# Tuning a nanobody against a CapF C-terminal domain protein

The target is the capsular polysaccharide assembling protein CapF C-terminal domain-containing protein from Candidatus Roizmanbacteria.

Target sequence: MKSVKLRQFTDHRGSLAENTLEKIMLESRHFFVSKSKPGTVRGNHYHKHKSEWFLVIKGECKLCLEDVVTKTGEERAITEKDNVLVHIGPNVAHVFVNTGSSELILLAFVNEVLDHQNPDTYEYKINL

Starting nanobody, numbered sequentially along the chain: EVQLVESGGGLVQAGGSLRLSCVASGITVEKSFMAWYRQPPGNERDWVATIFKGETYYADSVKGRFTVSRDNAKNTLYLQMNSLEPEDTATYYCWDIWDKIWGQGTLVTVSS

Predicted complex (target, then binder):
Amino acid sequence: MKSVKLRQFTDHRGSLAENTLEKIMLESRHFFVSKSKPGTVRGNHYHKHKSEWFLVIKGECKLCLEDVVTKTGEERAITEKDNVLVHIGPNVAHVFVNTGSSELILLAFVNEVLDHQNPDTYEYKINL
Amino acid sequence: EVQLVESGGGLVQAGGSLRLSCVASGITVEKSFMAWYRQPPGNERDWVATIFKGETYYADSVKGRFTVSRDNAKNTLYLQMNSLEPEDTATYYCWDIWDKIWGQGTLVTVSS
Repeated sequence: MKSVKLRQFTDHRGSLAENTLEKIMLESRHFFVSKSKPGTVRGNHYHKHKSEWFLVIKGECKLCLEDVVTKTGEERAITEKDNVLVHIGPNVAHVFVNTGSSELILLAFVNEVLDHQNPDTYEYKINL
Repeated sequence: EVQLVESGGGLVQAGGSLRLSCVASGITVEKSFMAWYRQPPGNERDWVATIFKGETYYADSVKGRFTVSRDNAKNTLYLQMNSLEPEDTATYYCWDIWDKIWGQGTLVTVSS
């Protein structure tokens, strides 16, 4: 699973996590925030062309991935405390499961502008 | 065709126990990503518990009281509910997350 740990600072006022990889910001054309209720899922699909970078802002989840070409899968538990930016590239099916009791909030950056007429999104059931 | 059938609901006094069953066909419970939800009267469906690759997850309101298990030979998912409270009164649903299929539900009523 490709991921980048954000640079972190903590003091008596709280904490800050920041992206130090300029490339991610230079490639990004779009962002969105996803909020999901406990026990629900986001994704269950893949893209043929776009890449996405995800950050868990609040809550906890299980991320499941499967490369639709090689059929290689992996999974990882991720929480708001991990402060990792996860890269999901083309042909990688993905699902985020809210495994916590609170709302899961994800921030995502995407290297393509959303085209509602051609969203580059294909449903895919990840093999467990 | 995937089909889920819940049973085991009924009337129980506070402090009591019930075990709900969800019998599946068209999928293998052992290899499935499944959840229990409940819908209290007049309210939306709330998440109760999830089972995924042998790991189980619970809503805070049911932790320590409810346990998800399965019987692979019977292709059945269970929800053991202990120390029931009137707030647990709801129709309980089995949910197949991948196929997005609900069961028909089984009513649990907890009296004070």

All structures and effects on binding described here were predicted by computer, and none was measured in a laboratory.

## 1. F52→L

Replacing F52 with leucine in the binder's CDR2 had a positive predicted effect. The phenylalanine had rested against target residues K62, C64 and L128, whereas the leucine reached only K62. Binder E55 also ended up near the like-charged target E75. These contacts do not explain the gain, although a smaller hydrophobic side chain may fit more comfortably here. This design became the baseline.

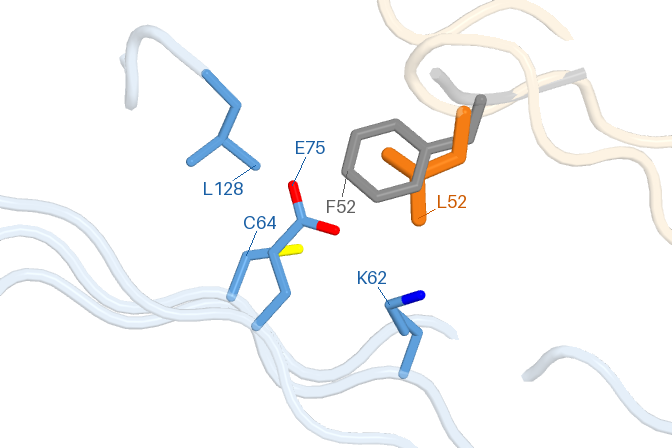
F52→L beside target K62, C64, E75 and L128, with the old side chain in gray, the new one in orange and target residues in blue. Here and below, any dashes link polar atoms that lie close in one sampled model; only those that persist from model to model count as bonds in the text.

## 2. T50→G

With T50→G in CDR2, the nanobody was predicted to bind worse. The threonine had only grazed target G39, yet without it the model could not place the binder reliably. Threonine favors an extended backbone and glycine is very flexible, so T50 may help hold the binding surface in shape. It was retained.

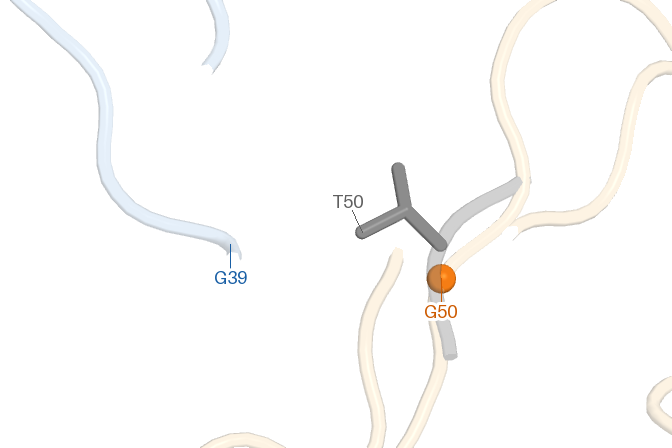
T50→G near target G39.

## 3. Y57→L

The CDR2 replacement Y57→L was predicted to be damaging. The tyrosine had hydrogen-bonded to target K62 and lain against T99 in a target loop, and the leucine design had no dependable binding position. Leucine offers neither a hydroxyl nor a flat ring, and the loss of either could have mattered. The baseline kept Y57.

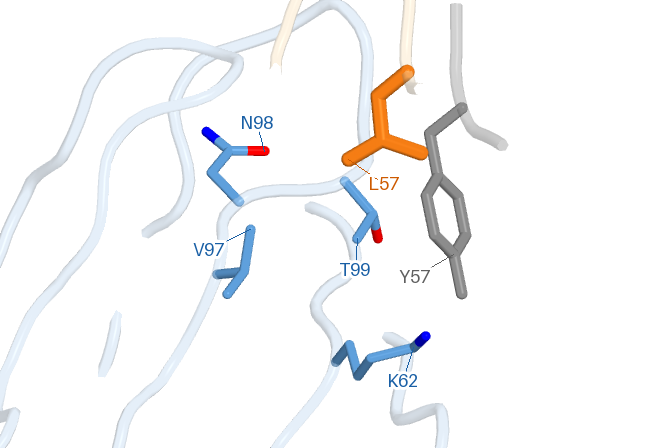
Y57→L with target K62, V97, N98 and T99.

## 4. K53→E and E55→Q

The predicted effect of combining K53→E and E55→Q in CDR2 was strongly negative. In the baseline, binder K53 touched target L128, and binder E55 formed a salt bridge with target K62. The new design's orientation was too uncertain to assign contacts. Neutralizing position 55 would remove that bridge, while an acid at 53 could repel the nearby target E75. Either might be responsible, and neither replacement was kept.

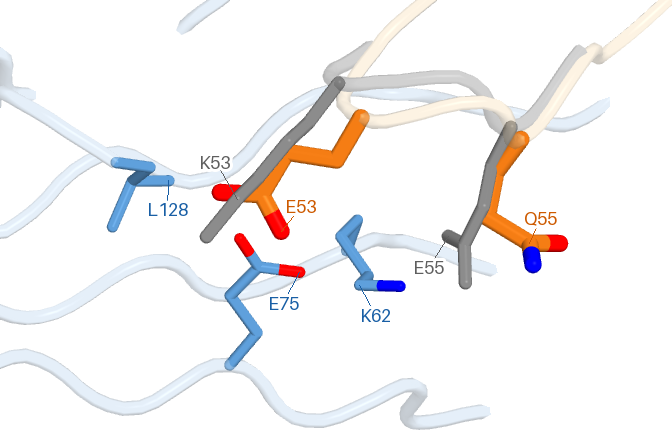
K53→E and E55→Q, overlaid on the earlier design's pose, with target K62, E75 and L128.

## 5. I97→W and W98→F

A design carrying I97→W and W98→F in CDR3 was predicted to bind worse. Binder I97 had touched target V41. The tryptophan replacing it covered G39, T40 and V41 and hydrogen-bonded to the G39 backbone. Binder F98 preserved the old contacts with target N44 and K125 and added L128.

The contacts alone would have suggested a gain. Perhaps the bulk at 97 caused strain, or the larger ring at 98 was missed. The baseline stood.

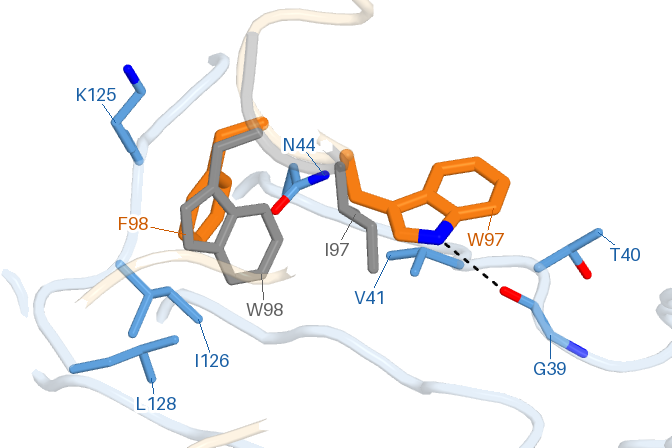
I97→W and W98→F among target G39, T40, V41, N44, K125, I126 and L128.

## 6. A59→F

A59→F, at the end of CDR2, was predicted to be advantageous. Alanine had scarcely reached target S101, whereas phenylalanine lay against both S101 and P38, two loop residues. Aromatic rings sit well against proline, and the added coverage plausibly outweighed the loss of a contact between binder framework residue W47 and target G100. F59 joined L52 in the baseline.

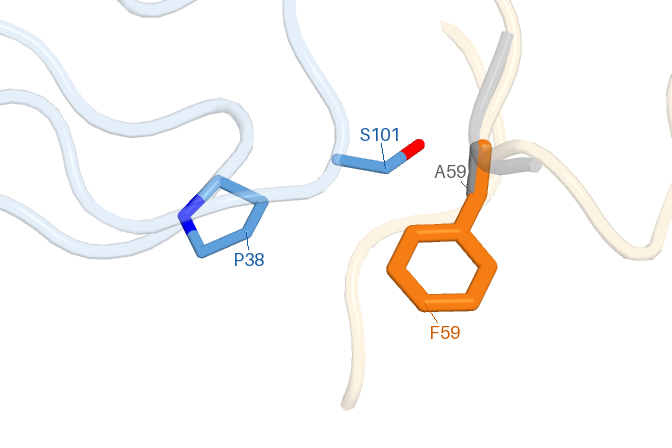
A59→F next to target P38 and S101.

## 7. F59→Q and W98→I

Pairing F59→Q in CDR2 with W98→I in CDR3 had a negative predicted effect. The glutamine hydrogen-bonded to target S101 but lost P38, while the isoleucine still met target N44 and K125. Binder W47 regained target G100. The new hydrogen bond may have been poor compensation for two aromatic rings, though the cost cannot be divided between them. Both replacements were dropped.

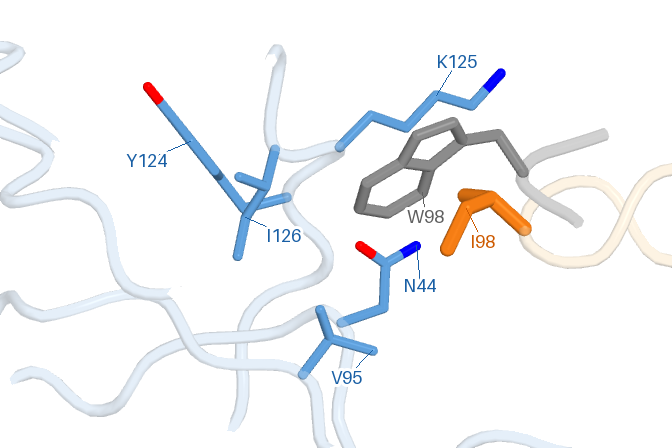
W98→I with target N44, V95, Y124, K125 and I126.

## 8. K53→W and Y57→G

Together, the CDR2 replacements K53→W and Y57→G were predicted to be severely damaging, and the model settled on no trustworthy arrangement. Binder K53 had formed a salt bridge with target E75 and touched L128, while Y57 had engaged target K62 and T99. Tryptophan cannot supply the charge, and glycine has no side chain. Design 3 had already pointed to the value of Y57, so the separate cost of W53 remained unknown. The baseline was unchanged.

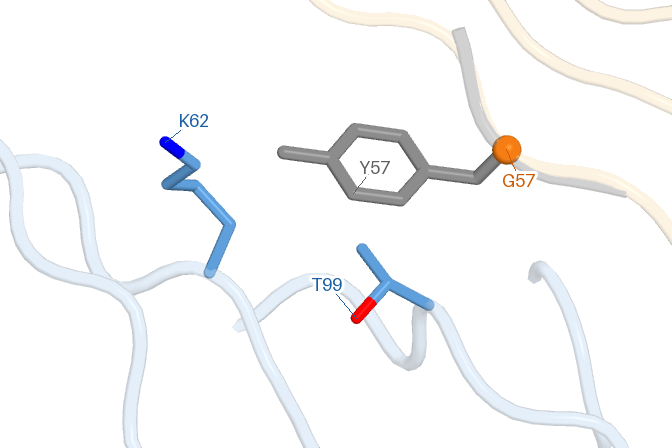
Y57→G, overlaid on the earlier design's pose, with target K62 and T99.

## 9. F33→V and E55→D

With F33→V in CDR1 and E55→D in CDR2, the nanobody was predicted to bind better. Binder F33 had contacted target C64 and L128, but valine only brushed L128. The shorter acid at 55 kept the salt bridge to target K62 and remained close to E75.

Elsewhere, binder L52 reached target C64, W47 met G100, and W98 exchanged its N44 contact for a hydrogen bond to the target's I126 backbone. Trimming the side chains may have let their neighbors settle, although neither replacement can be credited alone. Both entered the baseline.

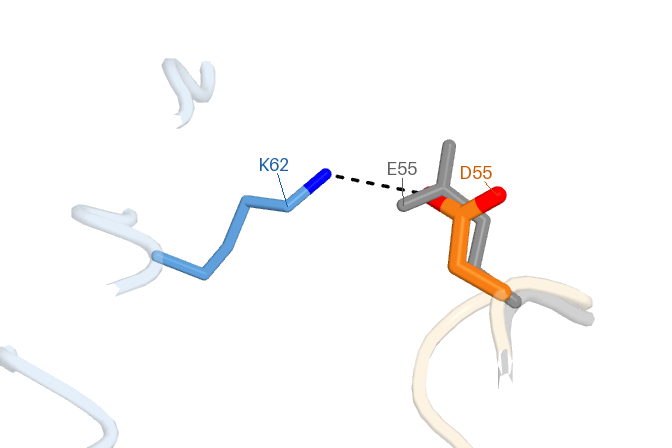
E55→D facing target K62.

## 10. D55→E and F59→A

Restoring two original CDR2 residues, through D55→E and F59→A, had a strongly negative predicted effect. The glutamate still bridged to target K62 and was no longer close to E75, but the alanine made only faint contact with S101. Binder L52 lost target C64, while framework Y37 gained a hydrogen bond to the target's P38 backbone. Design 6 suggests that removing the ring contributed, and the longer acid may have added to the cost. D55 and F59 stayed.

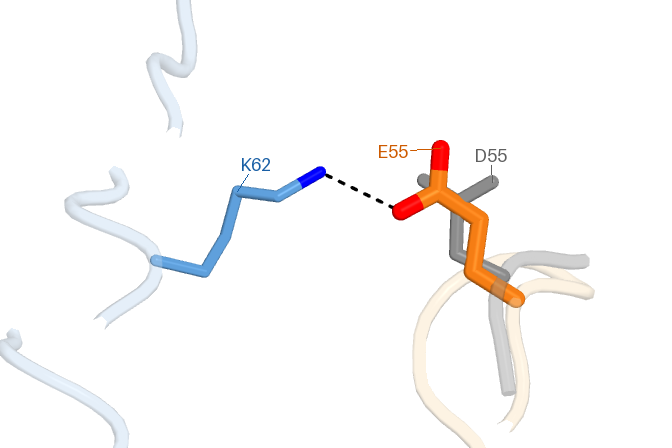
D55→E alongside target K62.

## 11. K31→F

The design with K31→F in CDR1 was predicted to bind worse. Both side chains only skimmed target L128, and binder W98 recovered its contact with target N44, so the contacts give no clear cause. An exposed position probably suits a charged residue better than a ring with little to cover. The baseline retained K31.

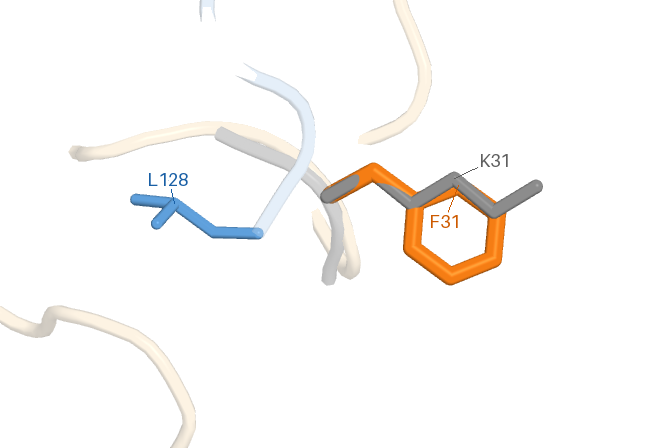
K31→F near target L128.

## 12. S32→V and I97→T

The combination of S32→V in CDR1 and I97→T in CDR3 was predicted to be advantageous. Binder position 32 stayed at the fringe of target L128, and threonine rested on target V41 as isoleucine had. The unchanged contacts leave the gain unexplained, though either residue might have subtly altered the shape of its loop. This design became the baseline.

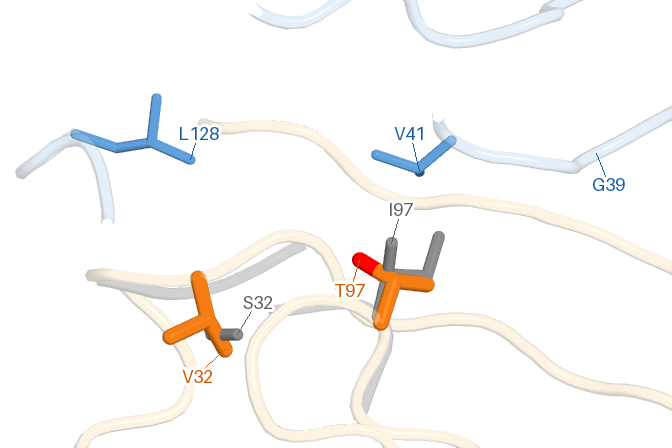
S32→V and I97→T with target G39, V41 and L128.

## 13. K53→H and F59→D

For K53→H with F59→D, both in CDR2, the predicted effect was negative. Histidine, shorter and usually uncharged, kept the contact with target L128 but lost the salt bridge to E75. Aspartate replaced the ring's contact with target S101 by a hydrogen bond. Binder Y37 also bonded to the target's P38 backbone, and W98 reached target V97. These additions apparently did not offset giving up the charge pair and the ring, and the design was set aside.

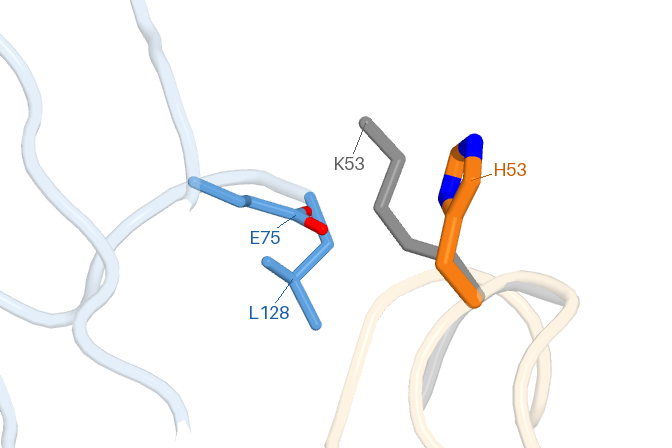
K53→H beside target E75 and L128.

## 14. V32→Q and K53→D

Introducing V32→Q in CDR1 and K53→D in CDR2 gave a design predicted to bind far worse. Position 32 shifted its marginal contact from target L128 to K125, and binder W98 picked up target V97. The aspartate lost L128 and sat against target E75, putting two negative charges where a salt bridge had been. That repulsion is the likeliest cause, although the glutamine was not tested separately. Neither replacement was carried forward.

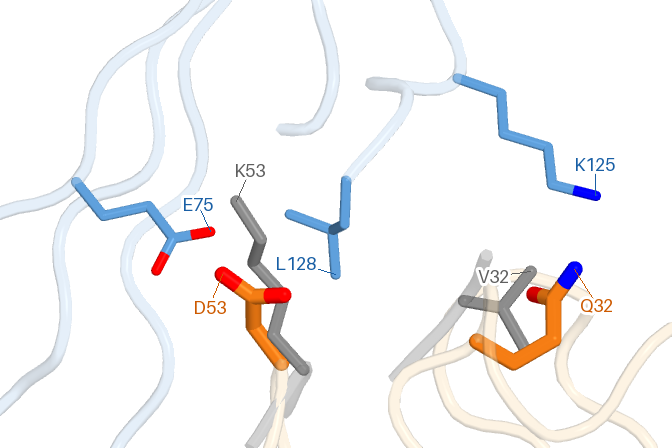
V32→Q and K53→D with target E75, K125 and L128.

## 15. L52→R

L52→R in CDR2 was predicted to be highly damaging. The leucine had nestled against K62, C64 and V97 on the target's strands, and with arginine no reliable complex emerged. A long, positive side chain is probably a poor match for a largely hydrophobic patch bordered by lysine. L52 remained in the baseline.

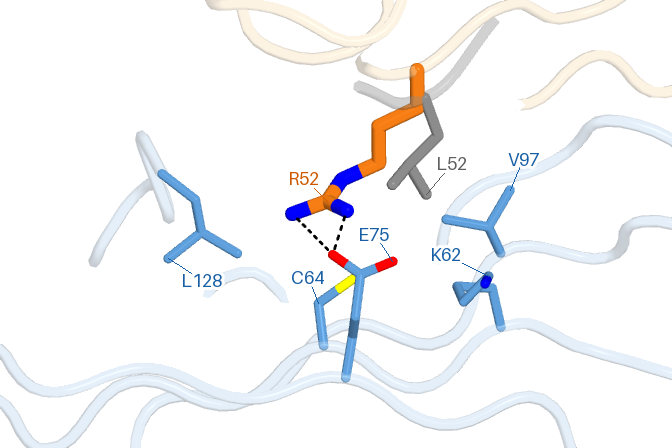
L52→R among target K62, C64, E75, V97 and L128.

## 16. Y58→F

The CDR2 replacement Y58→F was predicted to be tolerated, with essentially no change in binding. Both rings made only glancing contact with target S101, which suggests that the hydroxyl contributed little at the interface. With nothing gained, the baseline kept Y58.

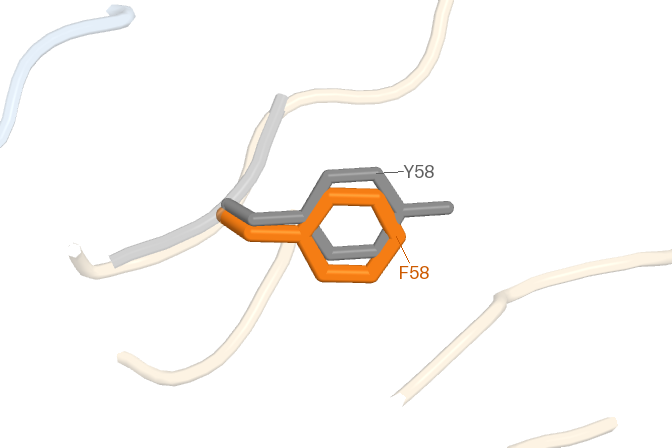
Y58→F, with no target residue close enough to be drawn.

## 17. D55→E and F59→L

With D55→E and F59→L in CDR2, the predicted effect was negative. The glutamate preserved the salt bridge to target K62 and stayed near E75, but leucine hardly reached S101, and binder Y57 lost its hydrogen bond to K62. The longer acid may have disturbed the arrangement around that lysine, or leucine may have covered the loop too poorly. Neither was adopted.

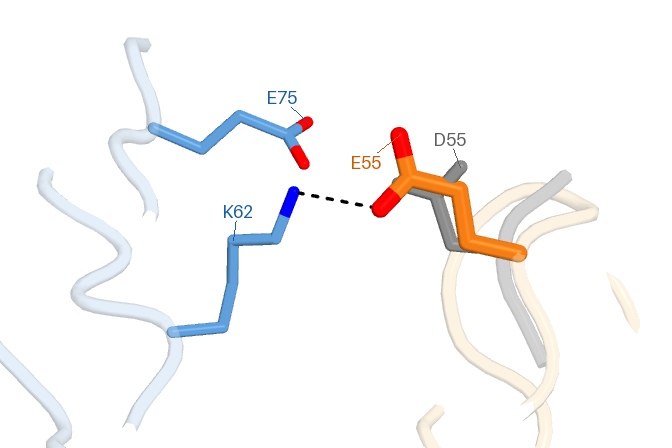
D55→E with target K62 and E75.

## The resulting nanobody

Design 12 was the best overall, carrying S32→V, F33→V, F52→L, E55→D, A59→F and I97→T. It was predicted to bind far better than the starting nanobody, and its interface was modelled with confidence.

Final sequence: EVQLVESGGGLVQAGGSLRLSCVASGITVEKVVMAWYRQPPGNERDWVATILKGDTYYFDSVKGRFTVSRDNAKNTLYLQMNSLEPEDTATYYCWDTWDKIWGQGTLVTVSS

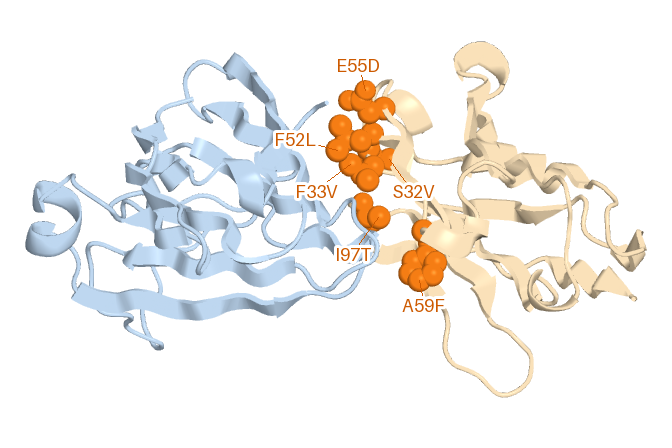
The final complex, with the target in pale blue, the binder in pale orange and side chains that differ from the start as orange spheres.

## What this target wants from a binder

The predictions favor a CDR2 that matches the target's strands in both charge and shape. Binder position 52 suited leucine, against target K62, C64 and V97, better than phenylalanine or arginine. Lysine at 53 paired with target E75, an acid at 55 paired with K62, and tyrosine at 57 engaged K62 and T99. Aspartate was the apparent preference at 55, though it was always compared with glutamate alongside another replacement.

On the target's loops, the models favor phenylalanine at binder position 59, against S101. Two unvaried framework residues supported it, with W47 covering target P38, G39 and G100, and D60 hydrogen-bonding to S101. In CDR3, the small T97 met target V41, and the unvaried D99 formed a salt bridge with K125. The broad ring of W98 spanned target N44, V95, K125 and L128 and hydrogen-bonded to the I126 backbone.

The predictions argue against arginine at binder position 52, glycine at 50, phenylalanine at 31 and removing the tyrosine at 57. Evidence from paired replacements also discourages an acid at 53 and giving up the rings at 59 or 98. Extra contacts alone were an unreliable guide, and the modelled gains more often came with smaller side chains that left the charge pairs intact.